# A nanobody against a bacterial DUF503 protein

The target is a bacterial DUF503 domain-containing protein, possibly a single domain of a longer chain, and the binder is a nanobody. All structures and binding effects described here are computed predictions, not experimental measurements.

Target sequence: MVVAVLELTLTFYAESLKDKRSVVKRVLSRARSEFNVSAAEVDELDNPGGAVVAFSSVGSDRRYLEGQIMKLEEFVDRLEIAEIVDAHRELLNL

Starting nanobody: QVQLVESGGGLVQVGGSLRLSCVVSGSDGPIIGMGWYRQAPGKRREMVADIWKDGDAYYAGSVKGRFTISRDNAKKTSYLQMNNVKPEDTGVYYCRLIEGGIYWGQGTQVTVSS

This is the structural model for those sequences.
């Protein structure tokens, strides 16, 4: 069994914490609609200027999961509603 | 047009202090947020401190109580006061501006030596 994790550090234009939460919610919602992943904001929760979001998926094929999280990162980048400051990718054999 | 000029980086001894500055030029709109990020070799880039337009500041847990972010709106400048520095504070420090968009400085090296 393989578990894939993608952690994205984001910054974005927002004028309030409410705006930030709307931006993050939109990123998570769009990602979940296009990919079979679990998604959440995991850090910088009270920072209006940034967020850390994480995605995970499970499967049996490491190469498929690697391809999936690469496509997911590219998808988030192409939304042009947030800038990806850093990305961490991890695949776990369990 | 918008440019960020970072200064104040360099070598500092463990337990010492260093002050980073980031001066904004070419900005025509209201400056909403100014922040500092850092990246150490082999590590992720992380938020260090961020200061909002109302003066509210947010800090990474690893620097809270040791670092202070401030801004001078008249000079369009952000400052990062780094006190009681540790080896883990070593890295490239990037200024980030939120003003109609997102802008980054070129980075300034901070090296903490024992």
């Amino acid at each position: 069994m393989v578990v894939a994790v993608l952690e994205l550090t984001l910054t974005f234009y927002a004028e309030s914490l409410k705006d930030k939460r709307s931006v993050v919610k939109r990123v998570l919602s769009r990602a979940r609609s296009e990919f079979n992943v679990s998604a959440a904001e995991v850090d910088e929760l009270d920072n209006p200027g940034g967020a850390v979001v994480a995605f995970s998926s499970v499967g049996s094929d490491r190469r498929y999961l690697e391809g999936q999280i690469m496509k997911l990162e590219e998808f988030v980048d192409r939304l042009e509603i947030a800038e990806i400051v850093d990305a961490h990718r991890e695949l776990l054999n369990l | 047009q918008v440019q960020l000029v970072e200064s104040g980086g360099g070598l500092v001894q463990v337990g010492g202090s260093l002050r980073l500055s980031c001066v904004v030029s070419g900005s025509d709109g209201p400056i909403i947020g100014m922040g500092w990020y850092r990246q150490a070799p082999g590590k992720r880039r992380e938020m260090v401190a961020d200061i909002w337009k109302d003066g509210d500041a947010y800090y990474a847990g690893s620097v809270k109580g040791r670092f202070t972010i401030s801004r001078d709106n008249a000079k369009k400048t952000s400052y990062l006061q780094m006190n009681n520095v540790k080896p883990e504070d070593t890295g490239v420090y990037y200024c980030r501006l939120i003003e109609g968009g997102i802008y980054w400085g070129q980075g300034t090296q901070v090296t903490v030596s024992s």

Residues are numbered sequentially along each chain, without an antibody numbering scheme.

The starting design sits across target loops and neighbouring strands. Its binding loops (CDRs) supply Ile32, Trp52, Lys53, Ile98 and Ile102 to the target's Phe12–Glu15 loop, while its Asp50, Trp52 and Tyr58 meet the target's Asp46–Pro48 stretch. Nanobody Arg96 reaches target Thr11 on a strand. From the framework, Tyr37, Arg44, Arg45 and Trp104 cover target Glu83, Val85, Asp86 and His88, and Met47 rests on target Glu44.

Each round makes replacements in the working design, the best nanobody so far, and keeps them only if the prediction improves.

## 1. p.Lys53Glu

Predicted binding by the p.Lys53Glu variant falls far behind that of the working design. In CDR2, Lys53 hydrogen-bonds to the backbone of target Glu15, whereas the variant has no reliable placement. Glutamate cannot donate a hydrogen bond and brings negative charge near an acidic residue, though neither effect is established as the cause.

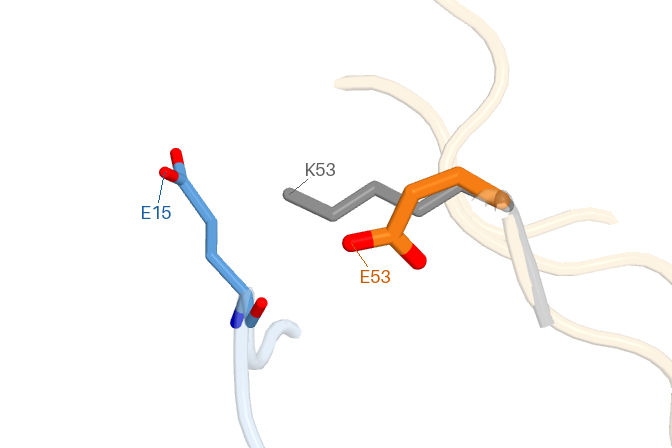
The p.Lys53Glu variant is overlaid on the earlier pose near target Glu15, with the old side chain gray, the new one orange and the target blue. These views use one predicted model apiece and draw its polar contacts as dashes; the text counts only contacts that most of the models share.

## 2. p.Ile32Leu

The p.Ile32Leu variant's modelled grip on the target is much looser than before. Ile32, in CDR1, lies against target Tyr13 and Glu15. Leucine is equally large and nonpolar, differing in where it branches, yet the model cannot settle on a complex. The contacts do not explain so large an effect.

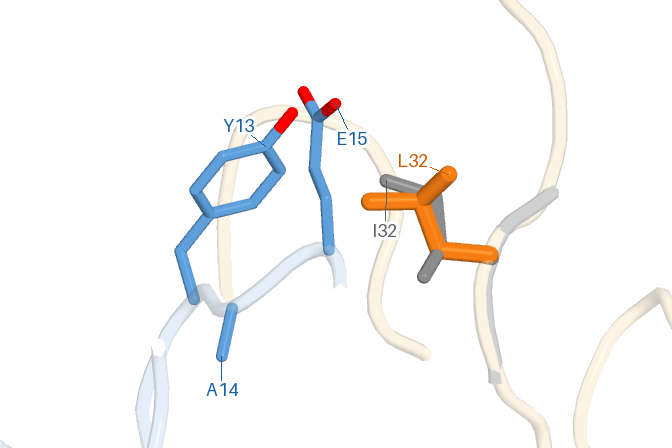
The p.Ile32Leu replacement is set on the earlier pose beside target Tyr13, Ala14 and Glu15.

## 3. p.Tyr58His, p.Arg96Glu and p.Ile98Leu

Under p.Tyr58His, p.Arg96Glu and p.Ile98Leu, predicted affinity goes down sharply. In the working design, Tyr58 covers target Asp46, Asn47 and Pro48, Arg96 hydrogen-bonds to target Thr11, and Ile98 touches target Tyr13 and Gly49. A smaller ring, a reversed charge and a shifted branch arrive together, so the loss of a dependable pose cannot be assigned to any one.

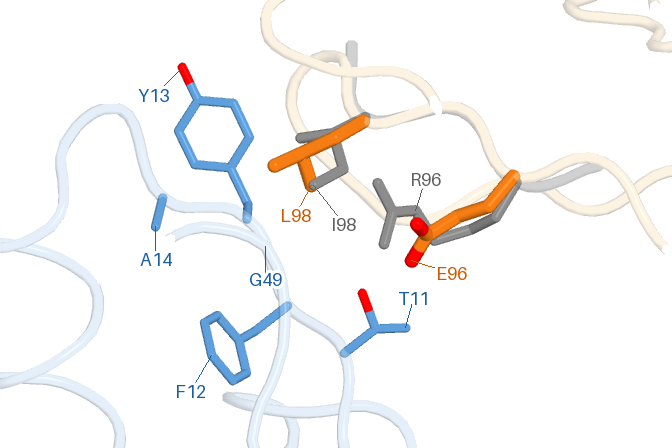
An overlay on the earlier pose shows p.Ile98Leu and p.Arg96Glu with target Thr11 to Ala14 and Gly49.

## 4. p.Trp52Tyr, p.Ile98Val and p.Gly101Ser

Relative to the working design, the variant with p.Trp52Tyr, p.Ile98Val and p.Gly101Ser is predicted to bind far worse. Trp52 spans both target loops at Ala14, Glu15 and Pro48, while Gly101 only grazes target Tyr13. The replacements shrink the side chains at 52 and 98 and may restrict the CDR3 backbone at 101. No clear complex emerges, and their effects cannot be separated.

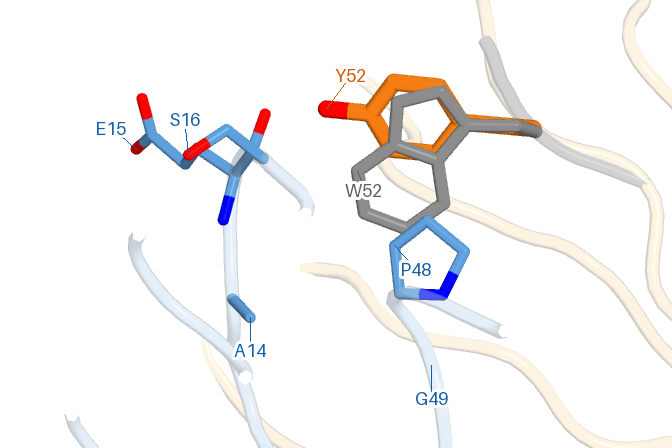
The p.Trp52Tyr replacement appears on the earlier pose among target Ala14, Glu15, Ser16, Pro48 and Gly49.

## 5. p.Ile98Pro

The p.Ile98Pro variant's predicted engagement with the target fades severely. Ile98 offers a nonpolar surface to target Tyr13 and Gly49. Proline has less reach and constrains the backbone, which may disturb both this packing and the shape of CDR3. The variant's position on the target is uncertain.

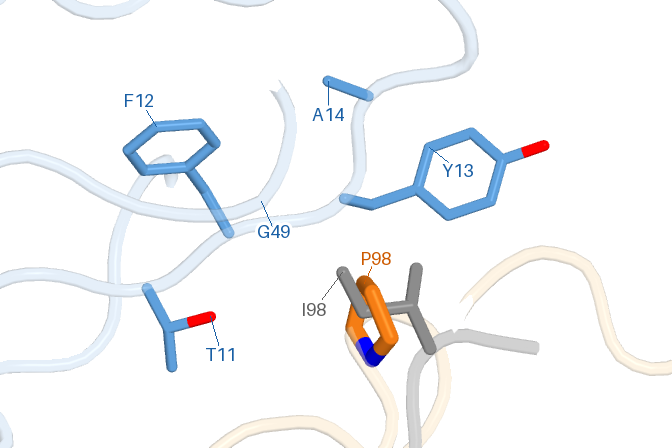
The p.Ile98Pro variant is superposed on the earlier pose near target Thr11 to Ala14 and Gly49.

## 6. p.Asp50Glu, p.Tyr58Arg and p.Gly101Tyr

For this binder, combining p.Asp50Glu, p.Tyr58Arg and p.Gly101Tyr greatly hinders modelled binding. Asp50 hydrogen-bonds to target Asn47, and glutamate moves the carboxylate farther out. Arginine replaces the ring over target Pro48 with a flexible charged chain, while tyrosine adds bulk near target Tyr13. Any of these could account for the lack of a credible complex.

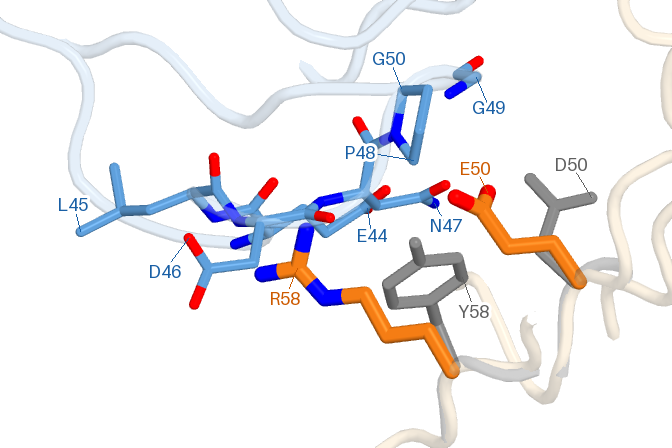
Laid over the earlier pose, p.Tyr58Arg and p.Asp50Glu face target Glu44 to Gly50.

## 7. p.Ile32Leu, p.Asp50Ser and p.Tyr58Ile

Computed binding by the variant with p.Ile32Leu, p.Asp50Ser and p.Tyr58Ile trails the working design badly. Serine may be too short to reach target Asn47, and isoleucine offers no flat face to target Pro48. However, p.Ile32Leu alone already unsettles this design's pose, so the same result here says little about its companions.

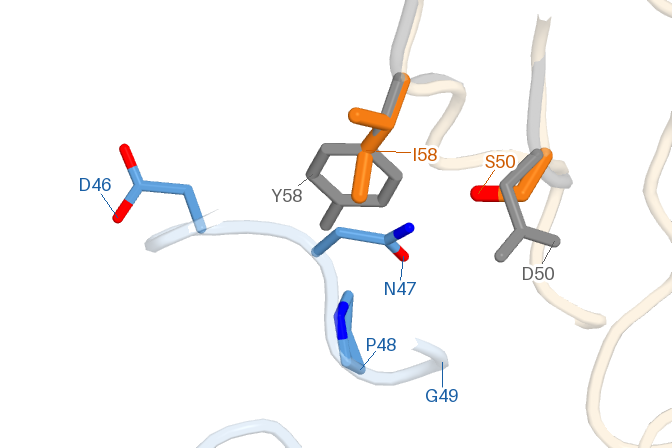
The p.Tyr58Ile and p.Asp50Ser replacements are mapped onto the earlier pose with target Asp46 to Gly49.

## 8. p.Ile32Ser, p.Asp50Gly and p.Arg96Lys

With p.Ile32Ser, p.Asp50Gly and p.Arg96Lys, the expected grip is far looser than before. Serine offers target Tyr13 little nonpolar surface, and glycine has no side chain for target Asn47. Lysine keeps the charge near target Thr11 but alters the hydrogen-bonding geometry. The model finds no convincing arrangement, and no single replacement can be blamed.

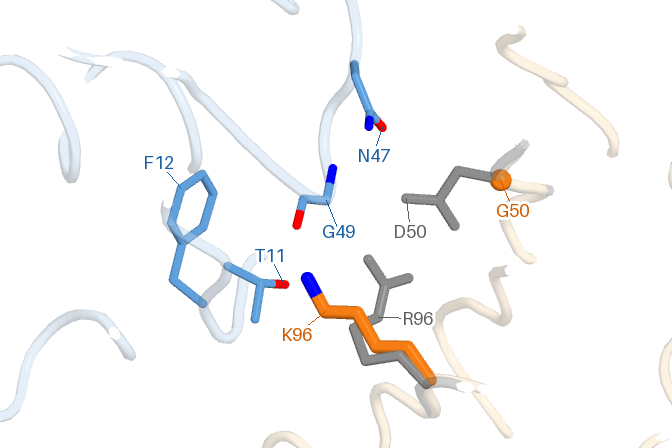
The earlier pose frames p.Arg96Lys and p.Asp50Gly with target Thr11, Phe12, Asn47 and Gly49.

## 9. p.Ala57Thr

Under p.Ala57Thr, computed affinity drops steeply. Ala57, in CDR2, makes no lasting contact with the target, so the contacts cannot explain why the pose becomes unreliable. Threonine may disturb the loop, or the working design's fit may simply be fragile.

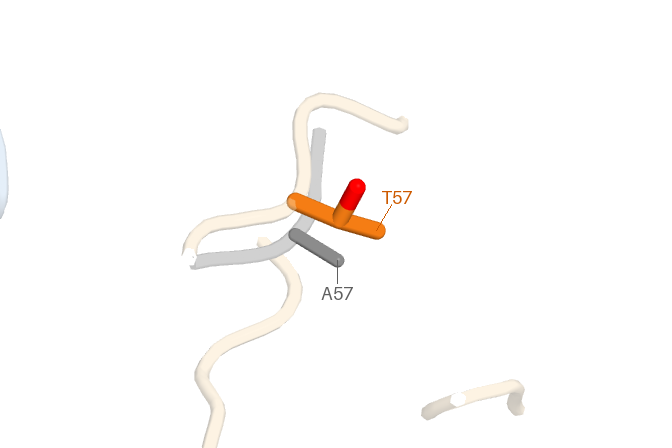
The p.Ala57Thr replacement is shown with no target residue near enough to draw.

## 10. p.Tyr58His

Compared with the working design, p.Tyr58His is expected to bind much worse. This isolates a replacement from round 3, and again the complex is poorly defined. Tyrosine's broad ring probably suits target Asp46 to Pro48, since aromatic faces pack well against proline. The smaller, more polar histidine may cover that surface less effectively.

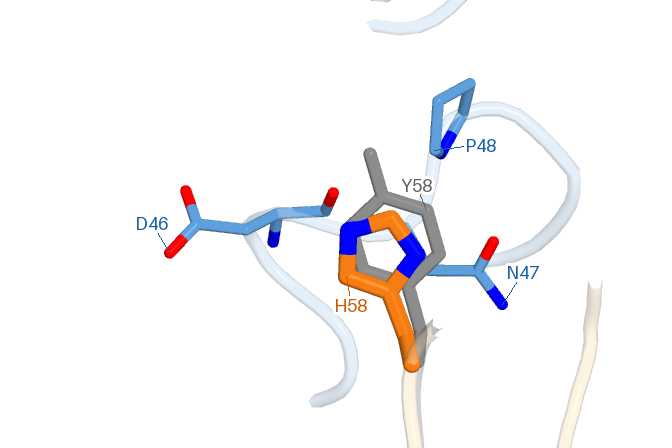
The p.Tyr58His variant is overlaid on the earlier pose at target Asp46, Asn47 and Pro48.

## 11. p.Ile102Tyr

The p.Ile102Tyr variant's modelled engagement weakens greatly. Ile102, in CDR3, makes a nonpolar contact with target Phe12, but the variant has no trustworthy placement. A longer, rigid side chain with a polar tip may not fit where the compact isoleucine does.

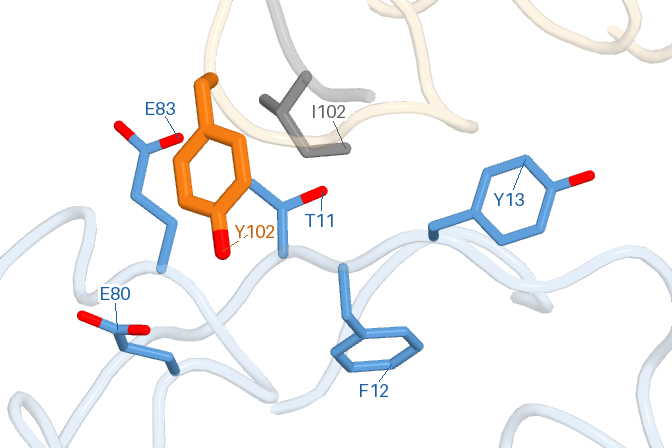
Set on the earlier pose, p.Ile102Tyr appears with target Thr11, Phe12, Tyr13, Glu80 and Glu83.

## 12. p.Lys53Arg, p.Tyr58Lys and p.Ile98Trp

Together, p.Lys53Arg, p.Tyr58Lys and p.Ile98Trp are predicted to hinder binding severely. They change the hydrogen-bond donor facing target Glu15, remove the ring over target Pro48 and add bulk beside target Tyr13. The pose is unresolved, as are their separate contributions. Added positive charge is evidently not enough here, despite the target's nearby acidic residues.

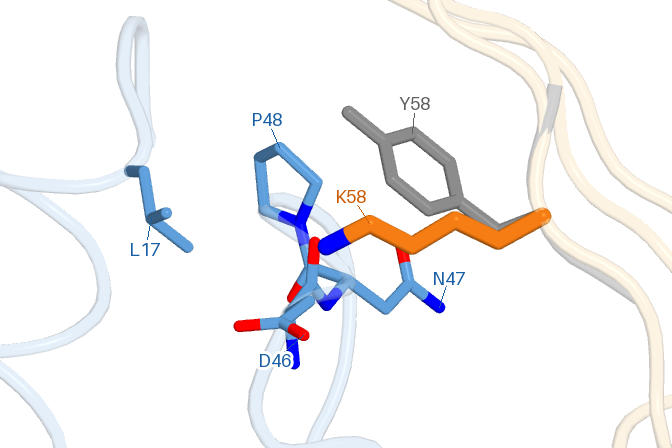
An overlay on the earlier pose places p.Tyr58Lys with target Leu17, Asp46, Asn47 and Pro48.

## 13. p.Arg96Pro

Predicted binding by the p.Arg96Pro variant lags far behind the working design. Arg96 both touches and hydrogen-bonds to target Thr11. Proline cannot supply that bond and may distort the base of CDR3, either of which could explain why no firm pose results.

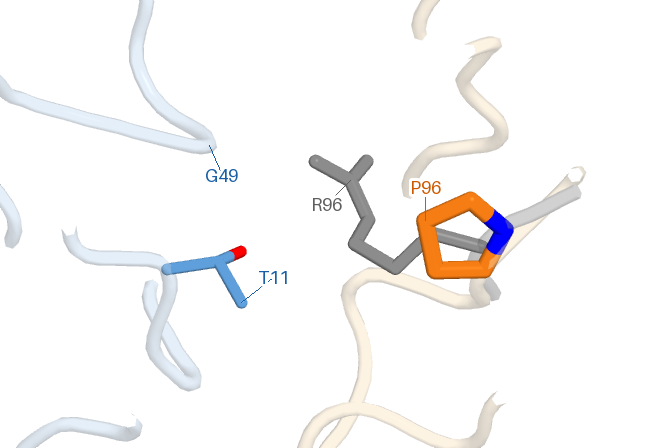
The p.Arg96Pro replacement is superposed on the earlier pose near target Thr11 and Gly49.

## 14. p.Lys53Arg

The p.Lys53Arg variant's computed grip is much looser than before. Arginine retains the charge and could in principle hydrogen-bond to the backbone of target Glu15, yet the complex is as indeterminate as with glutamate. Charge alone therefore cannot explain both results, which may reflect side-chain shape or a delicate starting fit.

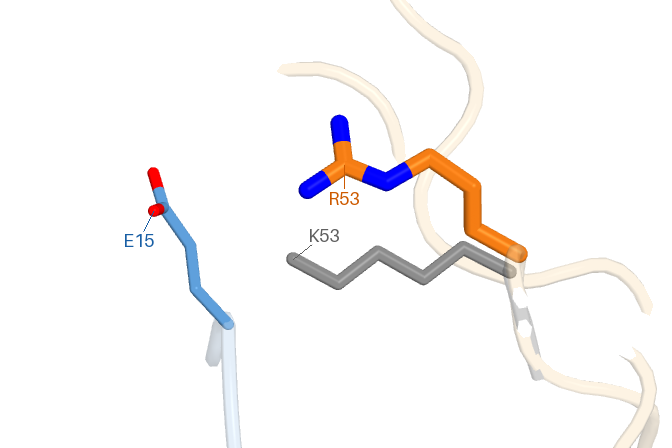
The p.Lys53Arg variant is laid over the earlier pose beside target Glu15.

## 15. p.Ile32Leu, p.Trp52Tyr and p.Asp56Ser

Under p.Ile32Leu, p.Trp52Tyr and p.Asp56Ser, predicted affinity goes up sharply, and this variant becomes the working design.

Leu32 keeps isoleucine's contacts with target Tyr13 and Glu15. Where Trp52 lay against target Ala14, Glu15 and Pro48, Tyr52 lies against Pro48 and Gly49 and hydrogen-bonds to Asn47 and the Gly49 backbone. Tyrosine's hydroxyl can both donate and accept hydrogen bonds, which plausibly suits this loop. Position 56 has no persistent contact before or after, although serine removes a negative charge from a binder facing an acidic surface. Nanobody Lys53 loses its bond to target Glu15, so that bond is dispensable here.

No replacement earns the credit alone. Leu32 and Tyr52 each appear in earlier variants with poor predictions, so their value seems to depend on context, and Ser56 is never tried separately.

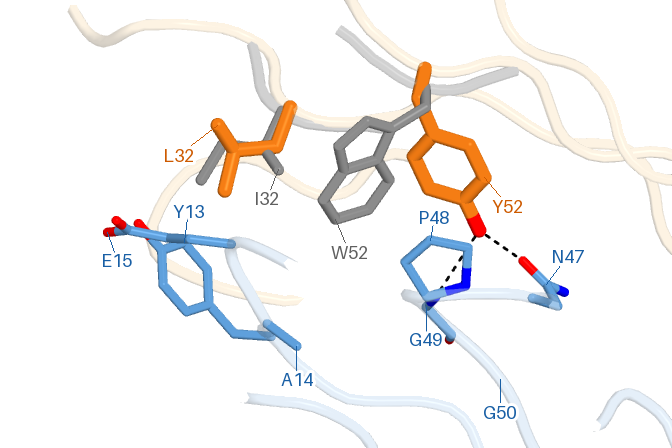
The p.Trp52Tyr and p.Ile32Leu replacements are shown with target Tyr13 to Glu15 and Asn47 to Gly50.

## 16. p.Arg96Glu

Relative to the working design, p.Arg96Glu is predicted to bind far worse. Arg96 still hydrogen-bonds to target Thr11, whereas the glutamate variant cannot be placed with confidence and is dropped. Taken with the proline result, this suggests that the site favors arginine's long reach and hydrogen-bond donors.

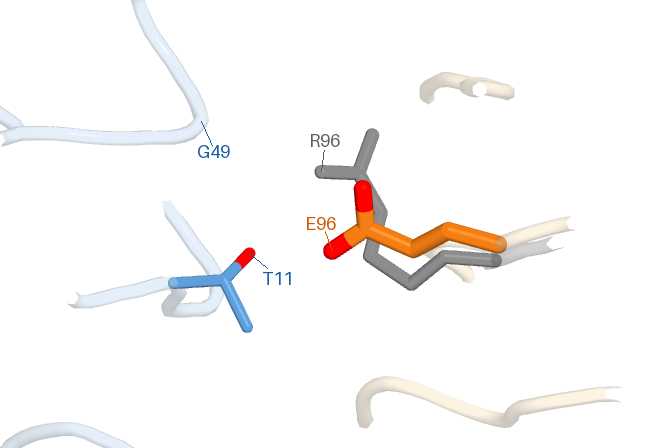
The p.Arg96Glu replacement is mapped onto the earlier pose with target Thr11 and Gly49.

## 17. p.Gly33Ser

The p.Gly33Ser variant's predicted engagement with the target intensifies plainly, and the replacement is kept. Neither glycine nor serine at this CDR1 position holds a steady target contact. Instead, nanobody Tyr52 gains a hydrogen bond to the backbone of target Ala14 and loses the one to Asn47. Serine may act indirectly, restricting CDR1 and helping the tyrosine settle between the target loops.

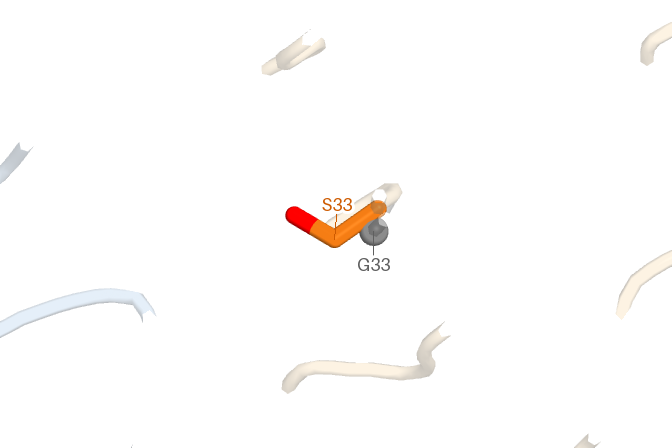
The p.Gly33Ser replacement is shown without target residues, none being close enough to draw.

## The resulting design and what the target wants

The best design carries p.Ile32Leu, p.Gly33Ser, p.Trp52Tyr and p.Asp56Ser. It is predicted to bind far better than the starting nanobody, with a confidently modelled interface.

Final nanobody: QVQLVESGGGLVQVGGSLRLSCVVSGSDGPILSMGWYRQAPGKRREMVADIYKDGSAYYAGSVKGRFTISRDNAKKTSYLQMNNVKPEDTGVYYCRLIEGGIYWGQGTQVTVSS

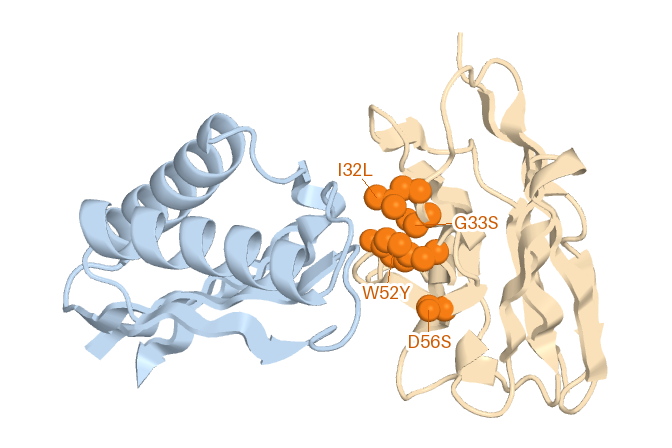
The whole final complex shows the target in pale blue, the nanobody in pale orange and side chains that differ from the start as orange spheres.

The predictions favor a binder that holds both target loops and the adjoining strands. Between the loops, the preferred design has Tyr52, hydrogen-bonded to the backbones of target Ala14 and Gly49. It is accompanied by nonpolar Leu32 against target Tyr13 and Glu15, and by serines at 33 and 56, away from direct contact. The replacements at 32, 52 and 56 are supported only as a set.

Elsewhere, the predictions favor a broad aromatic ring at binder position 58 over target Asp46 to Pro48, arginine at 96 for target Thr11, and compact nonpolar isoleucines at 98 and 102 for target Tyr13 and Phe12. The framework contacts are never varied, so their importance is inferred from the model alone. There, Tyr37, Arg45 and Trp104 cover target Val85, Trp104 hydrogen-bonds to target Glu83, and Arg44 forms a salt bridge with target Glu7.

The predictions disfavor proline at 96 or 98, glutamate at 96, histidine at 58, tyrosine at 102, threonine at 57, and glutamate or arginine at 53. Most of these are tested only in the starting design, where even mild changes upset the pose, so they may not hold in every background.